Substitutions in an antibody Fv modelled against an Rrf2 family regulator

The starting design was an antibody Fv seated on a mostly helical face of an Rrf2 family transcriptional regulator from Carboxylicivirga.

Target sequence: MFPKKVHYGLRFLLTLSGVAEGSHLGVAEIAERENISVKFLEAIAVALRKNGLVDVRRGAGGGYSLSKSLKEITLFDVVLVLDEKIDKEIGTEGSNTERAVGRFLLSVRNDYGRLLRRTNLEKLRNYYADENERIMYYI

Starting design: VH: QVQLVQSGAEVKKPGASVKVSCKAFGYTFTDDIMHWVRQAPGQGLEWVGWIIEEIDNTNYAQKFQGRVTMTRDTSISTAYMELSRLRSDDTAVYYCARDMKVDGLYNGMGYWGQGTMVTVSS VL: DIQMTQSPSSVSASVGDRVTIACRASQSINDFLNWYQQRPGKAPQLLIYAASSLHSGVPSRFSGSGSGTDFTLTINSLQPEDFATYYCQQDSSAPVTFGGGTKLEIK

In silico complex, binder last:
């Protein structure tokens, strides 16, 4: 359903949201924390940067930061960047059966897109906060 | 060192498809993006799309959506661009270009193939 | 989409002249701007990245400046081999877009 690149992209964005404003994180540090291949996470970070979801900074203390708050980033934004299948063309031409199936599938895909667009990443931060509360309670 | 070698010129009829190959020599970049850029005769550069091998990610310019497919075969270090339902205004030189890290987190298309002329005529 | 506008579309100059080429983005691209040189019959070559940084092997007579929406490429002391077409390209947000090009002709 969601490919690993979307999953890892969300972990990358969540991790960036935990730094002070004006700070940046390097891919190698995040990859170590999250036990993700540096090579794989670097490719994800580049895709996110080239689509305006993260910013970069040169020099010492350089790396990545969010370009906007998690409230301003929808799950659709992340999926569109990292899972090109969401924007794949659905054929609505041909025989009557082909047209009917195409329109049916397009309707379902549009409903899914609406769900993703109304889900922002602040909801992800809330899940993360809940998991930290559970750990504290257990300890 | 890094060299991109493209397949030869193609002549096609309207409605056909073309598949251009781009073979990389000398280095494999872990975070590389392969772009495809075209140039109609006497015109400027037009981005067709990219493929990011490491995460199997593609991104196509809107005018090519539904007509273009970009793939890679990592075992032979070759990228492919297939363009279908060809029209006469698809006549152009098609370049592959490797987007490489040039300064920390900045990128540029530092290596280009020699270009493949695709001519679409009836 | 981010539109890139280059000016002039062509310029004639003599060896030794200083030439300035402008590039304007339809919205801020910070410093995510690259310049390419394309000699007749050849593929483009990366000249400048990050608005102002010279790519490896590029002569120091080339320089770039600007940020945000307004950028310039300057060639100091034009040489015969600089006869080419120059393109700017934004690297801020997909889709990737190029300027229309500036053809530099030697008088």

Binder residues are marked HC (heavy chain) or LC (light chain), and unmarked residues belong to the target. Numbering is sequential along each chain. The interface centred on K50, which lay against HC I33, HC W50 and HC N107 and formed salt bridges with HC D99 and LC D91. CDR-H2 covered F40, A43, I44 and A47, while CDR-H3 and CDR-L1 met at V56. All structures and binding changes were computed, and none was checked by measurement.

The first design was LC A50I + LC D91Y. LC A50 had grazed R58, while LC D91 had formed salt bridges with R49 and K50 and a backbone hydrogen bond to R49. For predicted binding, the pair was strongly detrimental. No reliable pose emerged. Losing the acid between two basic residues was a plausible cause, although neither substitution was tested alone.

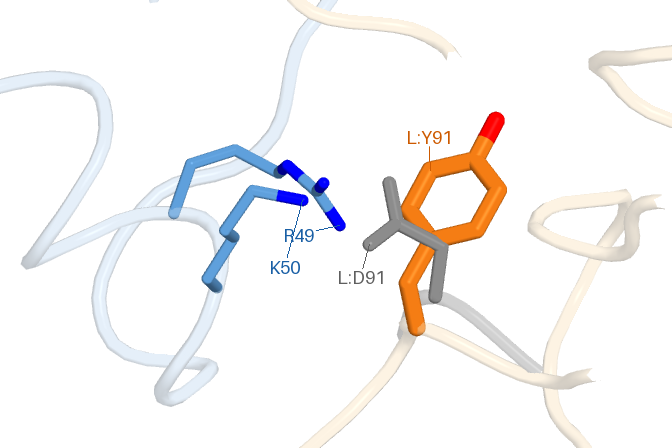
LC D91Y overlaid on the earlier pose near R49 and K50, with the old side chain gray, the new one orange and target residues blue. The close-ups each come from a single predicted structure, whose polar contacts are dashed; some don't hold up in repeat predictions, and the text doesn't count them.

HC I55R + LC S93D replaced an isoleucine that packed against F40, A43 and I44 and a serine that brushed K50 and N51. The result was a probable large impairment. The complex could not be modelled with confidence, possibly because arginine suited the nonpolar patch poorly.

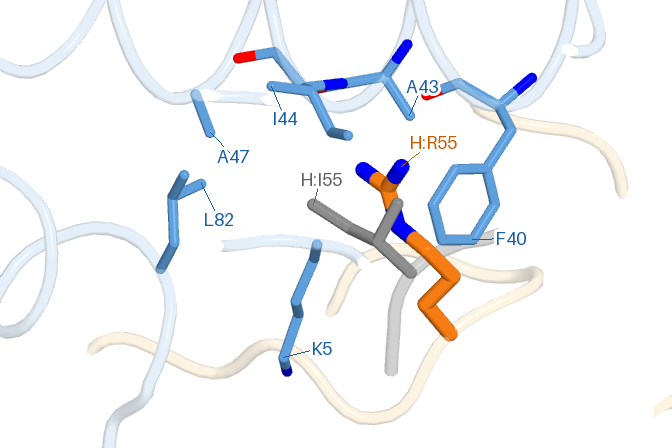
HC I55R overlaid on the earlier pose near F40, A43 and I44.

HC W50E changed the CDR-H2 tryptophan that rested against K50. Predicted binding worsened sharply, and no dependable pose was found. Although glutamate could in principle pair with lysine, the broad ring was probably needed to support the K50 side chain or the surrounding binder loops.

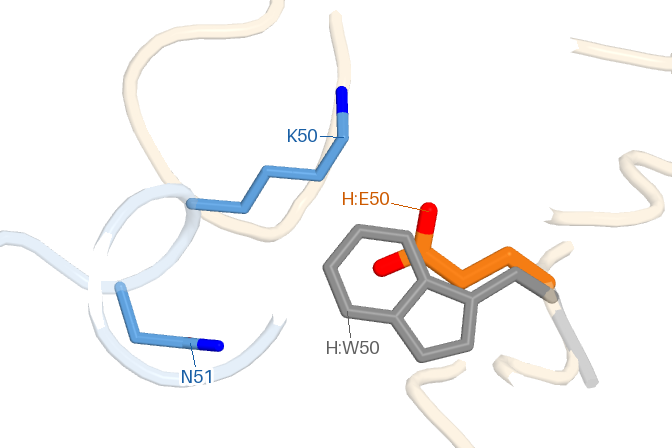
HC W50E overlaid on the earlier pose near K50 and N51.

HC D99W replaced the CDR-H3 aspartate paired with K50. Owing to this substitution, the modelled complex weakened. Tryptophan packed against K50, and hydrogen bonds appeared from HC N57 to E84 and from the LC D91 backbone to K50, but these apparently did not make up for the salt bridge.

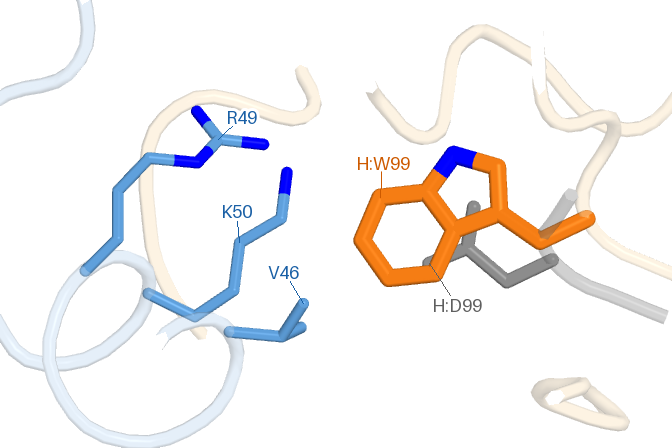
HC D99W with V46, R49 and K50.

HC N57Y altered the CDR-H2 asparagine that hydrogen-bonded to the V81 backbone. It greatly weakened predicted binding and left the pose uncertain. A bulky ring probably could not reproduce the short amide's bond.

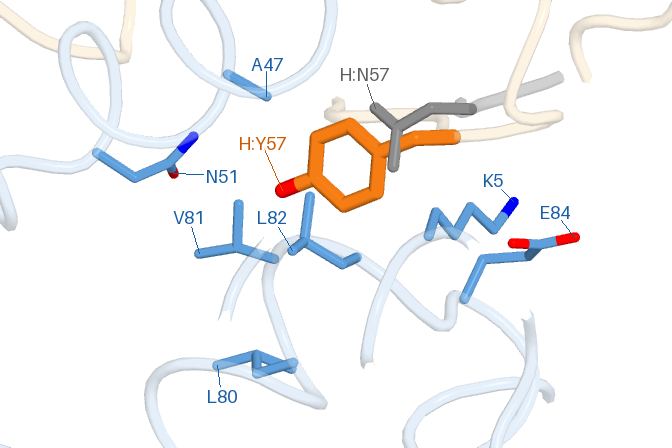
HC N57Y with A47, V81 and E84.

HC L105M changed a CDR-H3 leucine lying against V56, G63 and Y64. For expected binding, this was detrimental. Methionine retained V56 and Y64 but lost G63, suggesting that branched leucine fitted this surface better.

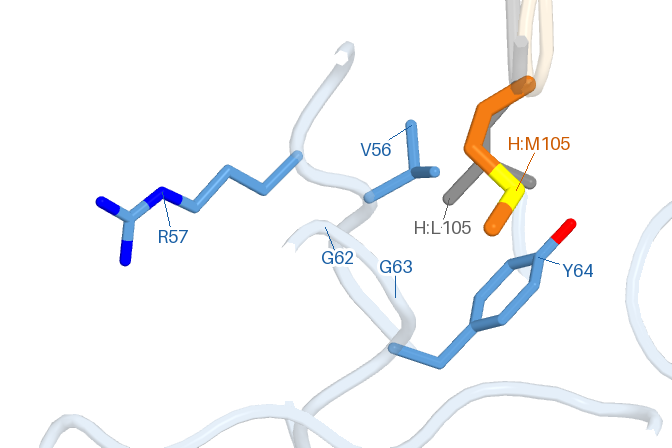
HC L105M with V56, G63 and Y64.

HC D31S replaced a CDR-H1 aspartate with no persistent target contact. It was a probable improvement, and this design succeeded the starting one as the current lead. Serine packed against K39, and removing a negative charge near E42 may also have helped.

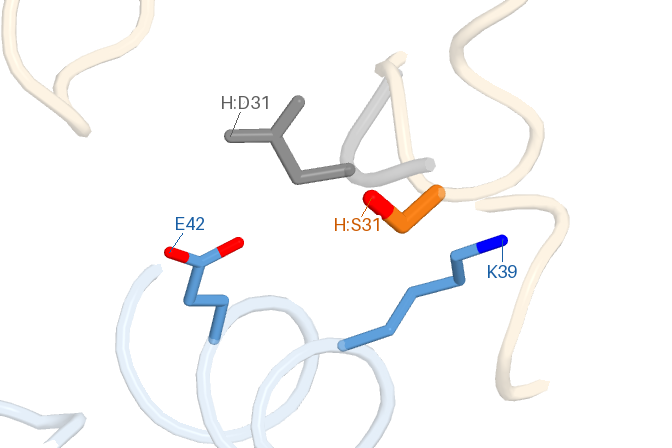
HC D31S with K39 and E42.

LC S92K changed a CDR-L3 serine that only skimmed R49 and K50. Predicted binding held about level, and the substitution was not retained. Lysine added only a glancing contact with D55, with no salt bridge.

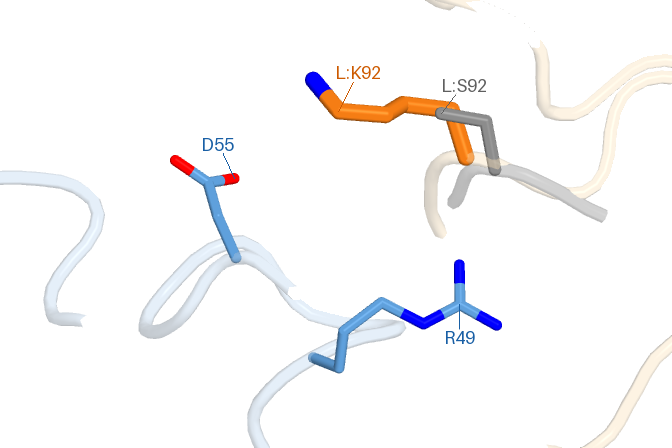
LC S92K with R49 and D55.

LC V96E replaced a CDR-L3 valine that lacked any steady contact with the target. With this substitution, the modelled complex strengthened, and the design became the current lead. Glutamate formed a salt bridge with K50, which probably outweighed the loss of packing between HC I33 and that lysine.

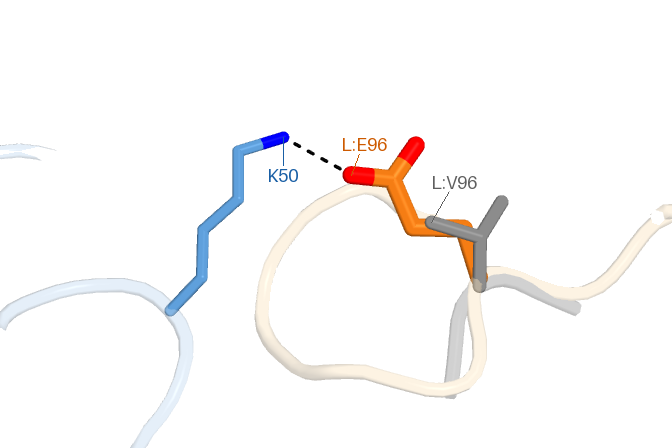
LC V96E with K50.

HC I55R was next made alone, at the residue that contacted F40, A43 and I44 and hydrogen-bonded to K5 through its backbone. It severely weakened predicted binding, and no trustworthy pose resulted. Arginine was therefore damaging even without LC S93D, presumably being too long or too polar for the site.

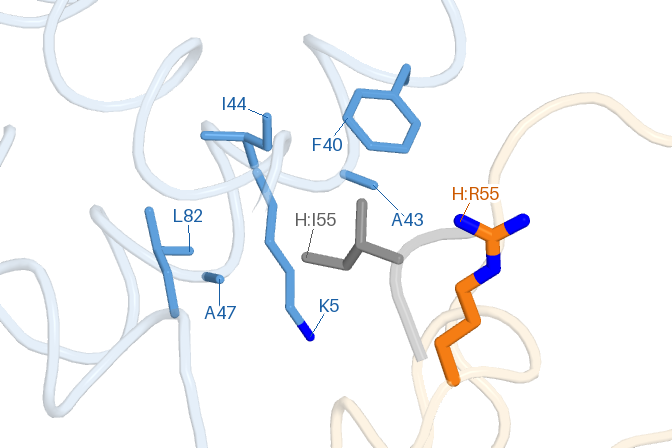
HC I55R overlaid on the earlier pose near K5, F40, A43 and I44.

HC K101F + LC S93R replaced a CDR-H3 lysine that formed a salt bridge with E42 and a CDR-L3 serine in marginal contact with K50. For predicted binding, the pair was beneficial, and both entered the current lead. HC F101 lay against E42, and LC R93 against G52. LC E96 gained packing with K50, while LC D31 took over from LC F32 and LC A50 against R58. The new packing may have offset the lost salt bridge, but neither substitution could be credited separately.

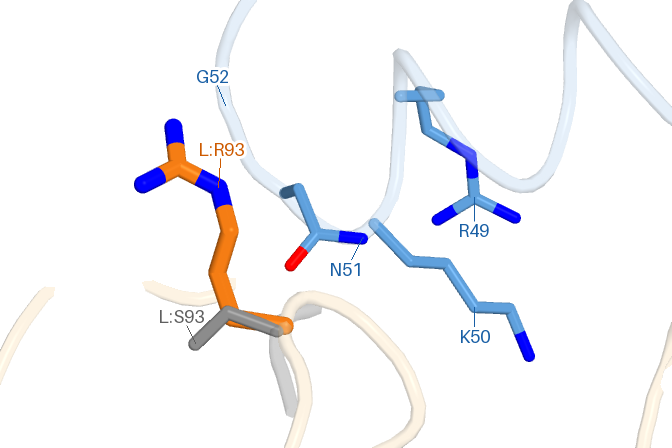
LC S93R with R49, K50, N51 and G52.

LC S92K was repeated in this background, where the serine still only grazed R49 and K50. It was a probable wash and was set aside. LC F32 and LC A50 regained contact with R58, but the lysine itself remained peripheral, which may explain the lack of effect.

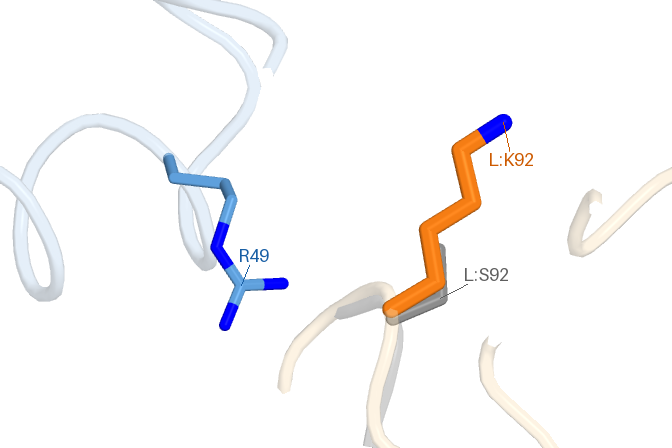
LC S92K with R49.

HC N57F again replaced the asparagine bonded to the V81 backbone. Computed binding worsened greatly. Phenylalanine packed against A47 and V81, and LC F32 and LC A50 met R58, but the hydrogen bond was gone. Together with the tyrosine result, this suggested that the position needed a small polar side chain more than added packing.

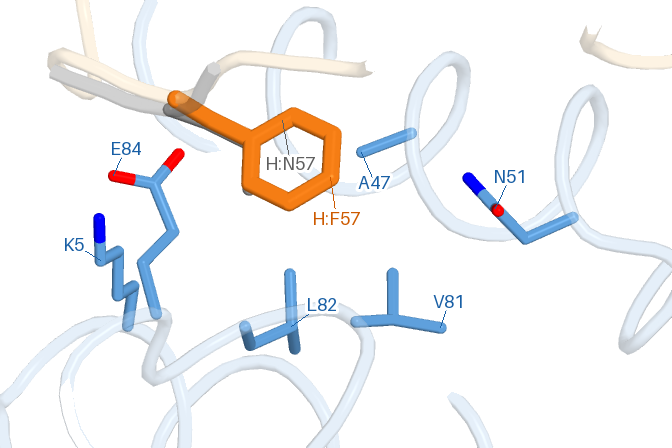
HC N57F with A47, V81 and L82.

HC I55F put an aromatic ring in place of the isoleucine on F40, A43 and I44. Owing to this change, the complex was predicted to weaken markedly, and its arrangement was uncertain. Since phenylalanine and arginine both fared badly, size and shape probably mattered here, and hydrophobicity alone was insufficient.

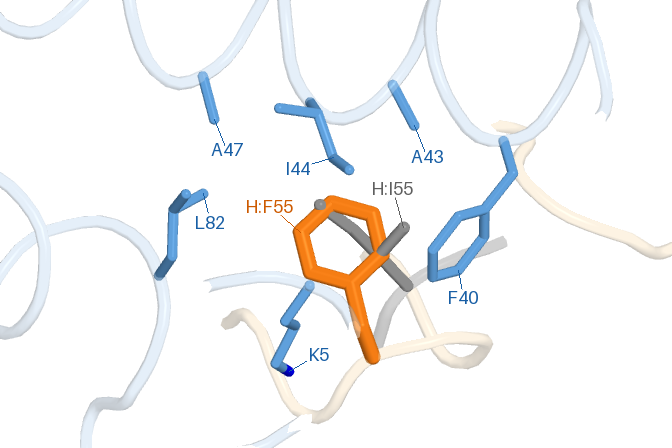
HC I55F overlaid on the earlier pose near F40, A43 and I44.

HC I33V + HC E54M changed a CDR-H1 isoleucine now touching V46 and a CDR-H2 glutamate lying along K39, F40 and A43. The pair had no appreciable effect on predicted binding and was not kept. Valine scarcely reached V46, whereas methionine preserved all three contacts. The glutamate's charge thus seemed dispensable, although opposing effects could have cancelled.

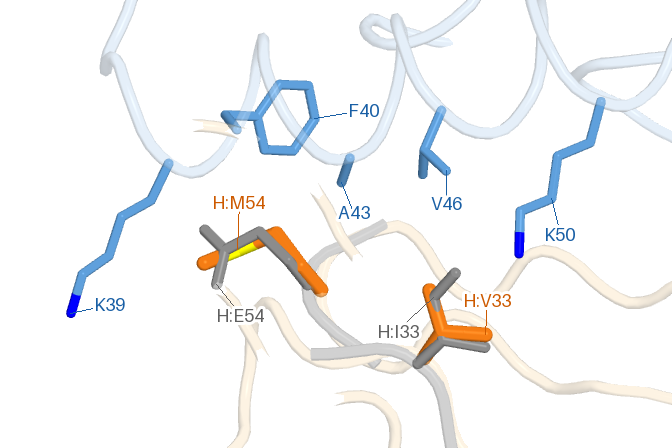
HC I33V + HC E54M with K39, F40, A43 and V46.

LC F32Q replaced the CDR-L1 ring that rested on R49 and V56. For modelled binding, it was detrimental. Glutamine hydrogen-bonded to R49, the LC D91 backbone bonded to K50, and LC A50 replaced LC D31 in packing against R58. These contacts were apparently worth less than the aromatic packing.

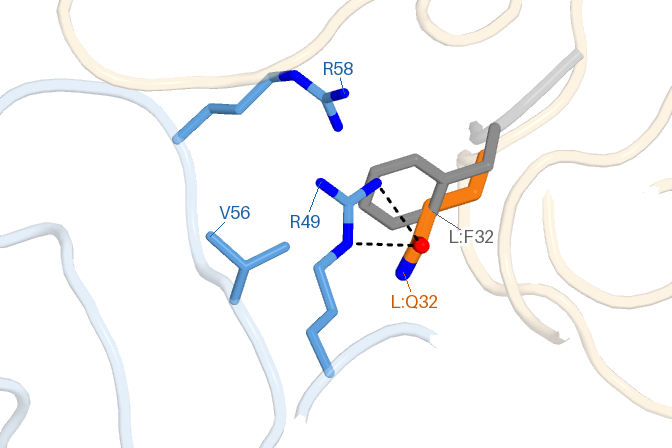
LC F32Q with R49, V56 and R58.

HC E54R + LC F32R changed the glutamate on K39, F40 and A43 and the phenylalanine on R49 and V56. The outcome was a probable large impairment. HC R54 lost A43, and LC R32 sat close to R49 and R58. R58 also lost its hydrogen bond with HC N107 and its packing with LC D31. Repulsion between positive charges was a likely cause, though each arginine's share was unresolved.

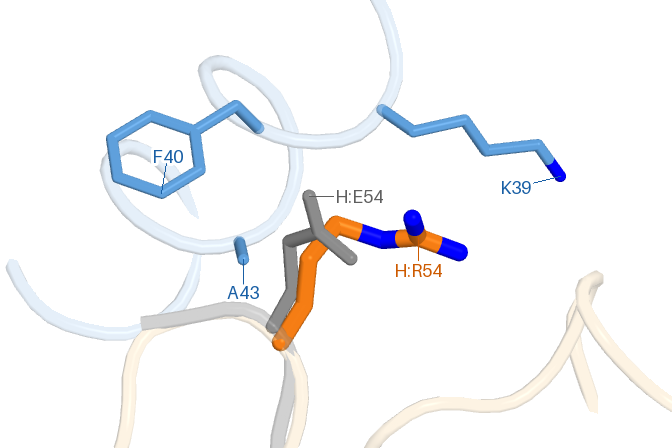
HC E54R with K39, F40 and A43.

The best design overall carried HC D31S + HC K101F + LC S93R + LC V96E. It had a confidently modelled interface and was predicted to bind far better than the starting design.

Final design: VH: QVQLVQSGAEVKKPGASVKVSCKAFGYTFTSDIMHWVRQAPGQGLEWVGWIIEEIDNTNYAQKFQGRVTMTRDTSISTAYMELSRLRSDDTAVYYCARDMFVDGLYNGMGYWGQGTMVTVSS VL: DIQMTQSPSSVSASVGDRVTIACRASQSINDFLNWYQQRPGKAPQLLIYAASSLHSGVPSRFSGSGSGTDFTLTINSLQPEDFATYYCQQDSRAPETFGGGTKLEIK

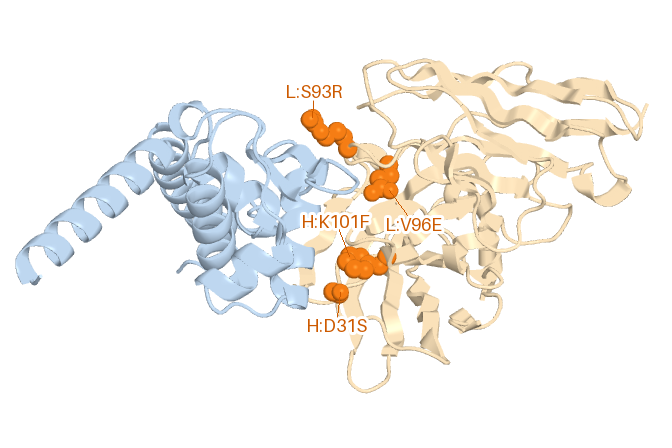
The final complex, with the target pale blue, the binder pale orange and side chains that differ from the start shown as orange spheres.

The predictions favored a binder that surrounded K50 with acids at HC 99 and LC 96 and tryptophan at HC 50, probably also keeping LC D91 beside R49. They favored compact, branched isoleucine at HC 55 on the F40 patch, asparagine at HC 57 for the V81 backbone, and leucine at HC 105 with phenylalanine at LC 32 around V56. Small, neutral serine was preferred at HC 31, and HC F101 with LC R93 was favored as a pair. They disfavored larger side chains at HC 55, rings at HC 57, polar replacements for HC W50 or LC F32, and arginines placed together at HC 54 and LC 32, facing the basic K39, R49 and R58.